Reading an antibody interface on ribosomal protein bL21

The binder covers a surface of strands and adjoining loops on bL21, a protein of the bacterial large ribosomal subunit. Small nonpolar side chains lie toward one end, and tyrosines and lysines toward the other.

Target sequence: MSTYAIIKTGGKQVKVEVGQAIYVEKLDVEAGAEVTFNEVVLVGGETTKVGTPVVEGATVVGTVEKQGKQKKVVSYKYKPKKGSHRKQGHRQPYTKVVINAINA

Starting antibody Fv: VH: EVQLVQSGAEVKKPGASVKVSCKASGYTFTRYLMHWVRQAPGQGLEWIGYIVILNGDTTYARKFQGRVTMTADTSTSTVYMELSSLRSEDTAVYYCARGSPGGQGIFAYWGQGTLVTVSS VL: DVQVTQSPSSLSASVGDRVTITCRSSQSLQDDYDDNYLSWYLHKPGKAPQLLIYEASKRASGVPDRFSGSGSGTDFTLTISSLQPEDFATYYCQQDLNLPLTFGQGTKVEIK

Co-folded model of the target and the binder:
Amino acid sequence: MSTYAIIKTGGKQVKVEVGQAIYVEKLDVEAGAEVTFNEVVLVGGETTKVGTPVVEGATVVGTVEKQGKQKKVVSYKYKPKKGSHRKQGHRQPYTKVVINAINA
Amino acid sequence: EVQLVQSGAEVKKPGASVKVSCKASGYTFTRYLMHWVRQAPGQGLEWIGYIVILNGDTTYARKFQGRVTMTADTSTSTVYMELSSLRSEDTAVYYCARGSPGGQGIFAYWGQGTLVTVSS
Amino acid sequence: DVQVTQSPSSLSASVGDRVTITCRSSQSLQDDYDDNYLSWYLHKPGKAPQLLIYEASKRASGVPDRFSGSGSGTDFTLTISSLQPEDFATYYCQQDLNLPLTFGQGTKVEIK
Repeated sequence: MSTYAIIKTGGKQVKVEVGQAIYVEKLDVEAGAEVTFNEVVLVGGETTKVGTPVVEGATVVGTVEKQGKQKKVVSYKYKPKKGSHRKQGHRQPYTKVVINAINA
Repeated sequence: EVQLVQSGAEVKKPGASVKVSCKASGYTFTRYLMHWVRQAPGQGLEWIGYIVILNGDTTYARKFQGRVTMTADTSTSTVYMELSSLRSEDTAVYYCARGSPGGQGIFAYWGQGTLVTVSS
Repeated sequence: DVQVTQSPSSLSASVGDRVTITCRSSQSLQDDYDDNYLSWYLHKPGKAPQLLIYEASKRASGVPDRFSGSGSGTDFTLTISSLQPEDFATYYCQQDLNLPLTFGQGTKVEIK
């Protein structure tokens, strides 16, 4: 039975397991730096702990793999009459984090 | 200068157990996972599982579930892998490996390997 | 489980040859962020495996530029542009998208 958690970061809820790479809103840290997610709303597995609003004392620890940007958002391309490429493309910055531990 | 130094070769009889050690240095030991991979003679590489050093959680490949136990001693920065009920097909070189900065299964750092021979 | 399968199983080559090894995955190894969870290793008897390529195309530190990786999704290629005497070894691809981590069966590159 694999332990998992649901964390809240960057205004989003993200399900995580140890060893998983996740992509979160950019964090201002360097690759190789440790990050700790203190907003753990649920820890699941053999048993489940549900937060009210967070699971007290629970943390998720990860290490930054890289900083990056997603591909350009192309939603406006569905309108061929508009020169959507005349508008500056926007790539969402992200931080890739690999989960090292779920502490509950 | 990450280094992983493993214990020496072992010769075991079928049905016995073996415990291989892997001593880590050059990084924050508790921050990472340690993986184990083996290679039997004439065969490819086979992932065994990992241990989360910080809290001791383990994940094992289904083939090894029930026969393998991984533990860590943070006071000596050493991981142990014990394999029980040994059979001749367990003859292999066993490696510990540490992944990328976040512990992903990108293995840039390996121990030197430990030959375990299982023979009657 | 995600299976990765290499081709060929073995090959004979001379120093200076261009060598190409393929790896095919039973499932896509590419995520929405264009990361491909595929690595290549070189392995010689008596030595630990050596990481050559990670994320399908990124060369590991200290690896000569004659080694290159390409591909995405399910099909990947390792290329050695000019084979050197130290390159006679067995090569493995490995996926790390899903547990269990799995390796290809290996490709032995032998001297002709």

All structures and outcomes here are model predictions, so experiments might show something different. Numbering runs sequentially along each chain, and binder residues are marked VH or VL. Each variant is made from, and compared with, the parent, meaning the best design so far.

Q: VH S100, in CDR-H3, has no lasting contact with the target. Does S100E hurt or help binding?

A: It is predicted to hurt, and is dropped. The variant cannot be placed reliably on the target, so repulsion from nearby target E65 is only a guess.

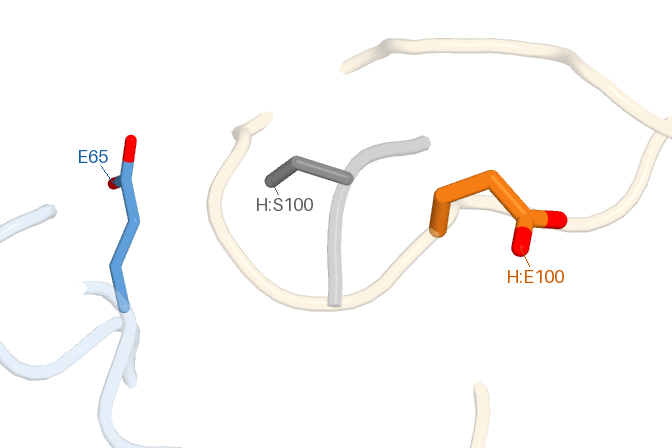
VH S100E near target E65, with the old side chain gray, the new one orange and the target blue. Throughout, dashed lines are the polar contacts of just the one model drawn; only those that persist from model to model count as bonds in the text.

Q: VH V52, in CDR-H2, rests against target V18 and A101. Is binding gained or reduced with V52K?

A: Predicted binding is reduced, so valine stays. No dependable binding geometry emerges, perhaps because a long, charged lysine suits this small nonpolar patch poorly.

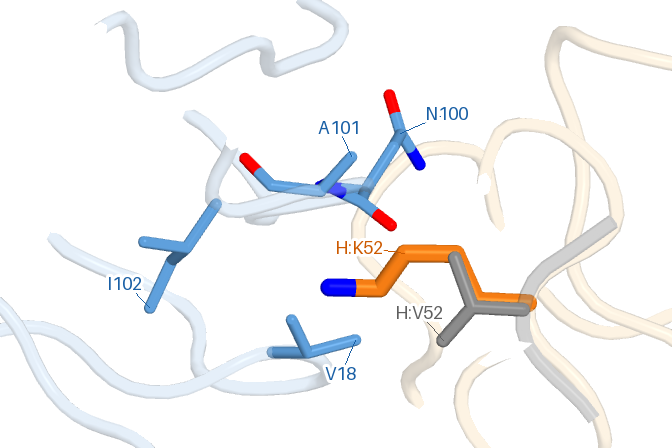
VH V52K laid onto the parent's pose, with target V18, N100, A101 and I102.

Q: Back at VH S100, which makes no steady contact, is S100F positive, negative or null for affinity?

A: Positive, by prediction, and this becomes the parent. The phenylalanine makes no steady contact either. Elsewhere, target K96 gains a hydrogen bond from VL Y37 and loses its salt bridge to VL E55, while VH L33 leaves target N100. The ring may influence the loop's shape, but the contacts do not settle the reason.

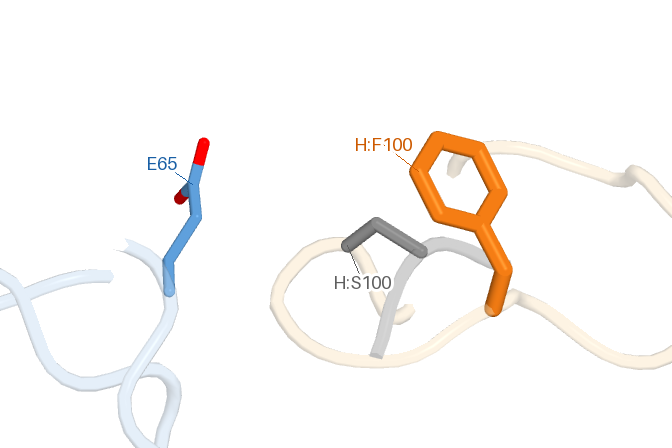
VH S100F with target E65.

Q: VH R31, in CDR-H1, lies against target E34, forms a salt bridge with it, and has backbone-mediated hydrogen bonds with target G32 and N100. How does R31E alter recognition?

A: Modelled recognition worsens, and arginine is kept. Glutamate loses those contacts and sits close to target E34, probably turning attraction into repulsion.

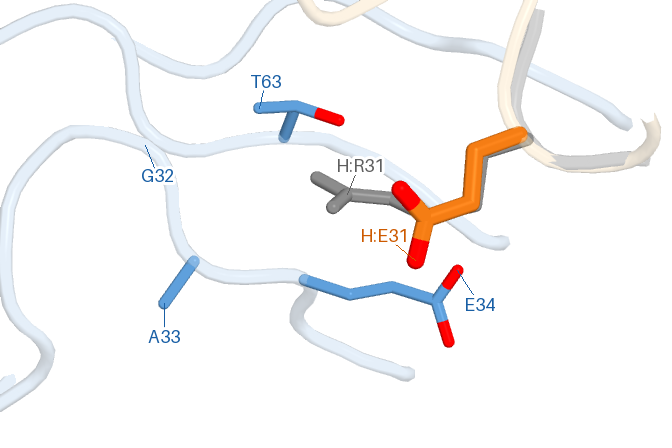
VH R31E with target G32, A33, E34 and T63.

Q: VL L97, in CDR-L3, has no consistent target partner. What happens to binding in the L97R variant?

A: It is expected to go up, and the mutation carries forward. Arginine only grazes target Q20. Its long, polar side chain may suit that neighbourhood, though so faint a contact explains little.

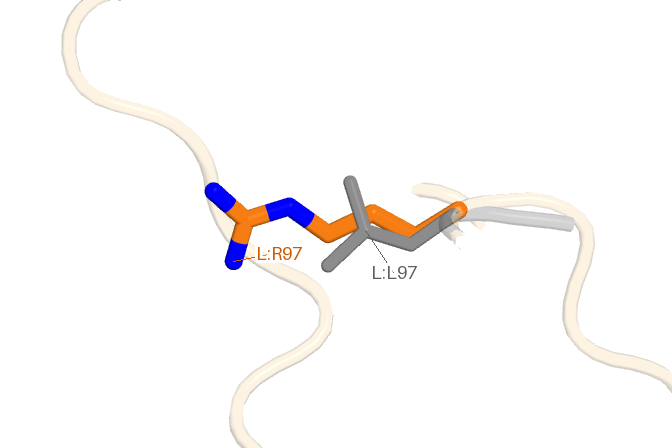
Close-up of VL L97R.

Q: VH G105, in CDR-H3, makes no regular contact with the target. Does the G105L variant lose affinity?

A: No, it gains predicted affinity and becomes the parent. Leucine settles against target G19, plausibly filling space left open by a residue with no side chain. The salt bridge from VL E55 to target K96 also returns, while VH R31 loses a hydrogen bond to target T63.

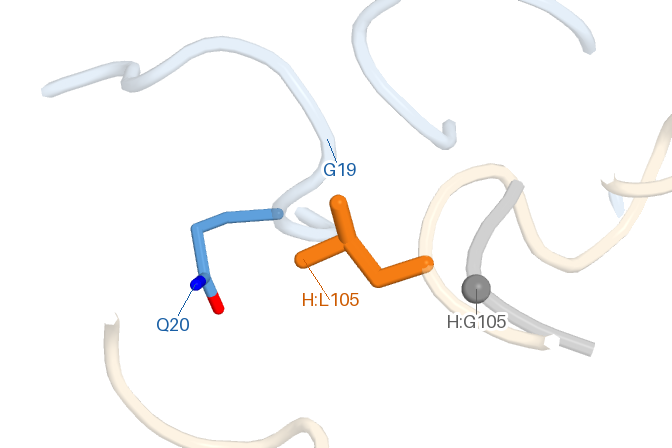
VH G105L with target G19 and Q20.

Q: VH L54, in CDR-H2, leans on target A101. Does L54T hurt or help?

A: Neither, as computed, so the parent stands. Threonine just brushes target A101 and N103, suggesting that the leucine's packing contributes little.

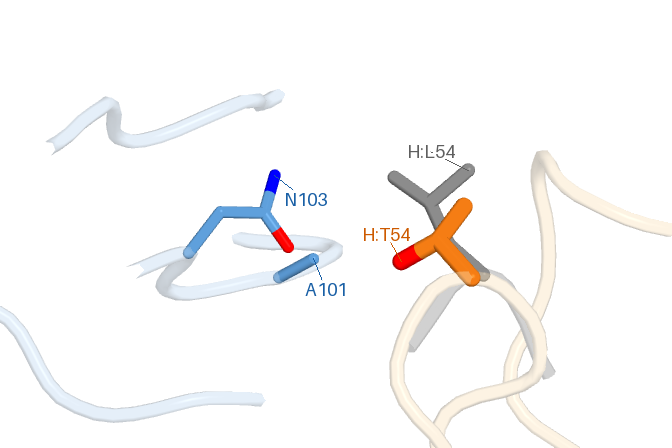
VH L54T with target A101 and N103.

Q: VH P101, in CDR-H3, lightly touches target T63 and V98. Is binding gained or reduced with P101V?

A: Predicted binding is about unchanged, and proline stays. Valine skims the same residues plus target G32, V64 and E65, and VH R31 regains its hydrogen bond to target T63. Such glancing contacts seem to add little.

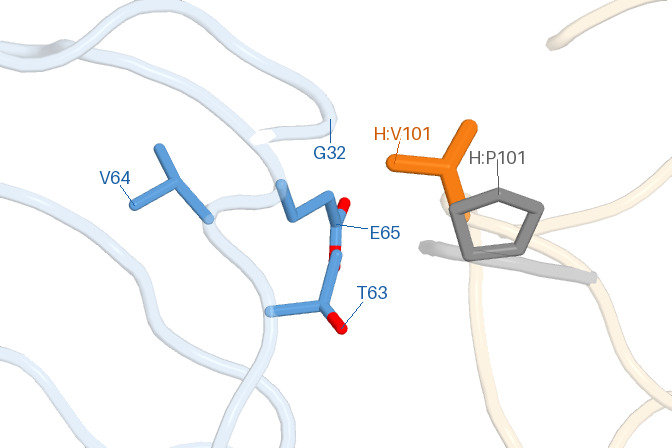
VH P101V with target G32, T63, V64 and E65.

Q: VL D35, in CDR-L1, hydrogen-bonds to target Y23 and forms salt bridges with target K66 and K96. How would you rate D35L for affinity?

A: Strongly negative in the prediction, so it is rejected. Leucine hardly reaches target Y23 and K96, and VL Y37 loses its hydrogen bond to that lysine. Although similar in shape to aspartate, leucine can neither balance charge nor accept a side-chain hydrogen bond, which probably explains the drop.

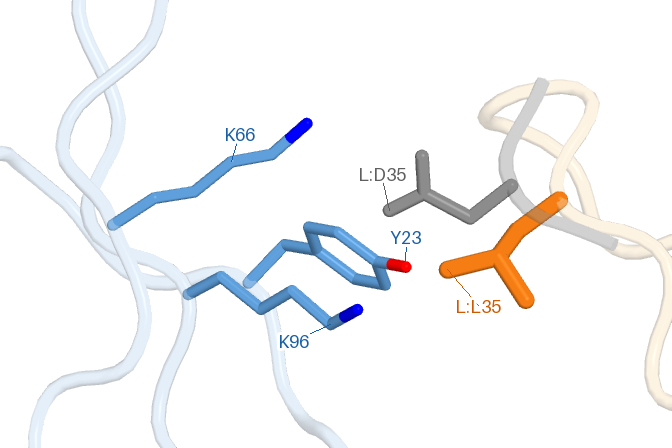
VL D35L with target Y23, K66 and K96.

Q: VL E55, in CDR-L2, pairs with target K96 and also lies near target E65. How does E55T alter recognition?

A: Modelled recognition is much the same, and the parent is retained. Threonine has no stable contact, and VH V52 slips off target V18. Losing an attraction and a repulsion together may roughly cancel out.

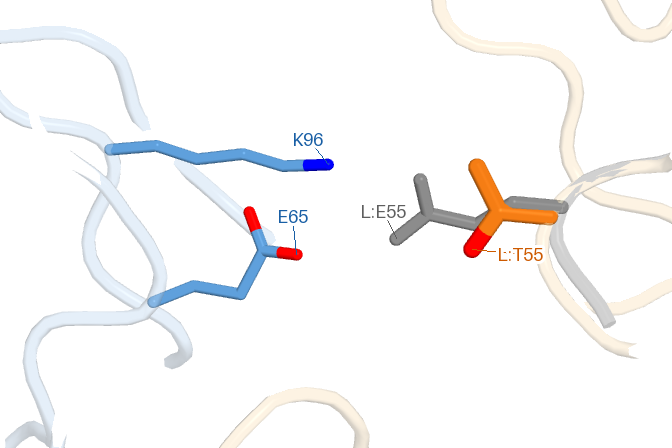
VL E55T with target E65 and K96.

Q: VH I53, in CDR-H2, does not steadily engage the target. What happens to binding with I53P?

A: It is expected to stay put, and the mutation is not kept. Proline also stays clear of the target, while VH V52 loses contact with target V18. The loop apparently tolerates a more constrained backbone here.

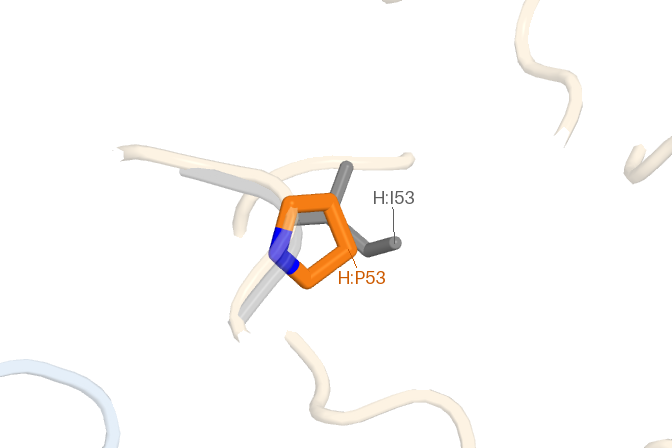
Close-up of VH I53P.

Q: VH N55, in CDR-H2, hydrogen-bonds to target N103 and the backbone of target I102. Does the N55S variant lose affinity?

A: Yes, predicted affinity falls, so asparagine remains. Serine holds neither bond, presumably because it is too short, and VH Y50 loses its packing against target V18.

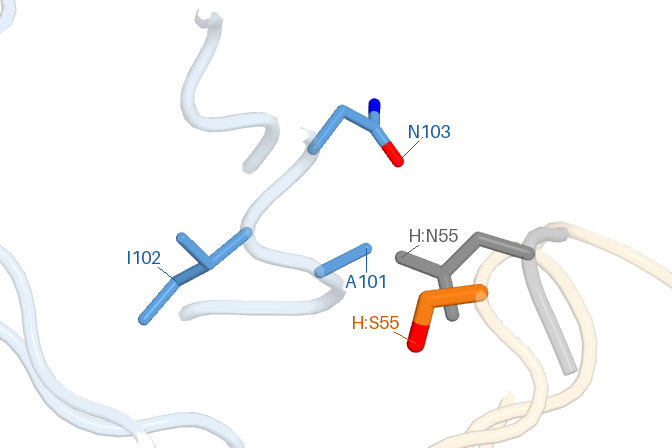
VH N55S with target A101, I102 and N103.

Q: VL D96, in CDR-L3, has no persistent target contact. Does D96S hurt or help?

A: Neither, in the model, and the parent is unchanged. Serine grazes target Q20, and VH R31 picks up the hydrogen bond to target T63. The negative charge here appears dispensable.

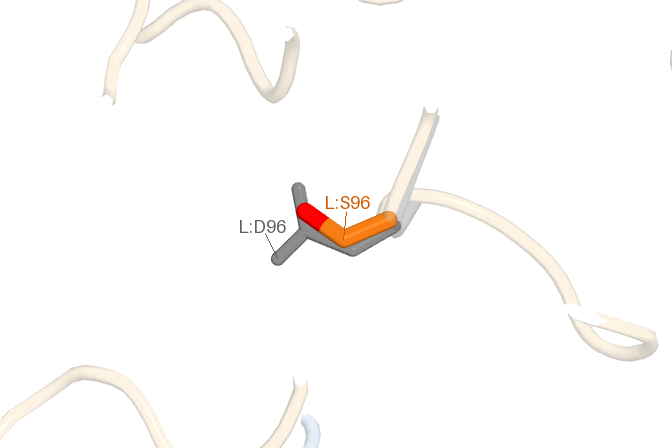
Close-up of VL D96S.

Q: VL Y33, in CDR-L1, nestles against target Y23, Q70 and Y94 and hydrogen-bonds to that glutamine. Is binding gained or reduced with Y33M?

A: Computed binding is about level, so tyrosine stays. Methionine covers the same residues without the hydrogen bond, and VH V52 comes away from target V18. Packing seems to matter more here than the hydroxyl or the ring itself.

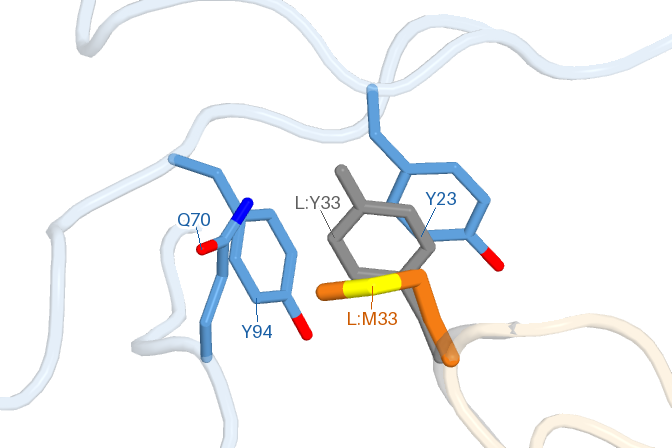
VL Y33M with target Y23, Q70 and Y94.

Q: VH L33, in CDR-H1, presses against target V18. Is L33A positive, negative or null for affinity?

A: The predicted effect is large and negative, and leucine is retained. Alanine makes no lasting contact, probably leaving a gap beside the nonpolar target V18.

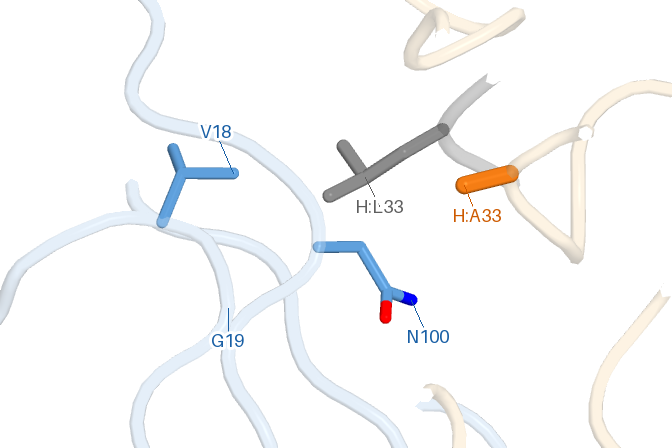
VH L33A with target V18, G19 and N100.

The best design carries VH S100F, VH G105L and VL L97R. It is predicted to bind far better than the start, with a confidently modelled interface.

Final sequence: VH: EVQLVQSGAEVKKPGASVKVSCKASGYTFTRYLMHWVRQAPGQGLEWIGYIVILNGDTTYARKFQGRVTMTADTSTSTVYMELSSLRSEDTAVYYCARGFPGGQLIFAYWGQGTLVTVSS VL: DVQVTQSPSSLSASVGDRVTITCRSSQSLQDDYDDNYLSWYLHKPGKAPQLLIYEASKRASGVPDRFSGSGSGTDFTLTISSLQPEDFATYYCQQDRNLPLTFGQGTKVEIK

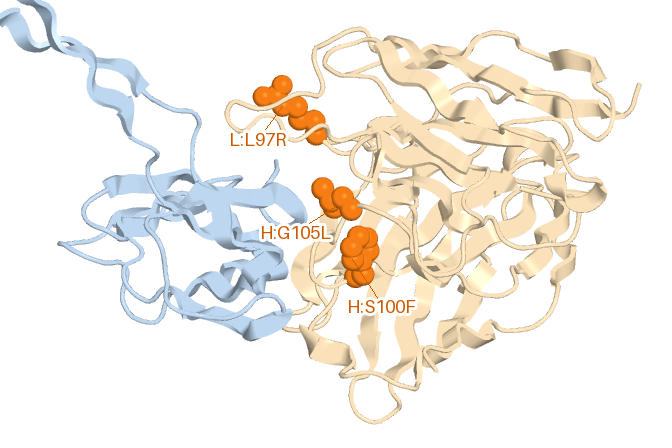
The final complex, with the target pale blue, the binder pale orange and the side chains from VH S100F, VH G105L and VL L97R as orange spheres.

Against this target, the predictions most strongly favor an acidic side chain at VL 35, facing target Y23, K66 and K96, and leucine-sized nonpolar bulk at VH 33, against target V18. They also favor arginine at VH 31 opposite target E34, a compact nonpolar residue at VH 52, asparagine's polar reach at VH 55, and leucine at VH 105 over target G19. Phenylalanine at VH 100 and arginine at VL 97 are preferred for less clear reasons.

VH 53, 54 and 101 and VL 33, 55 and 96 tolerate the mutations tried. The predictions argue against glutamate at VH 31 or 100, lysine at VH 52, shorter side chains at VH 33 or 55, and a nonpolar replacement for VL D35.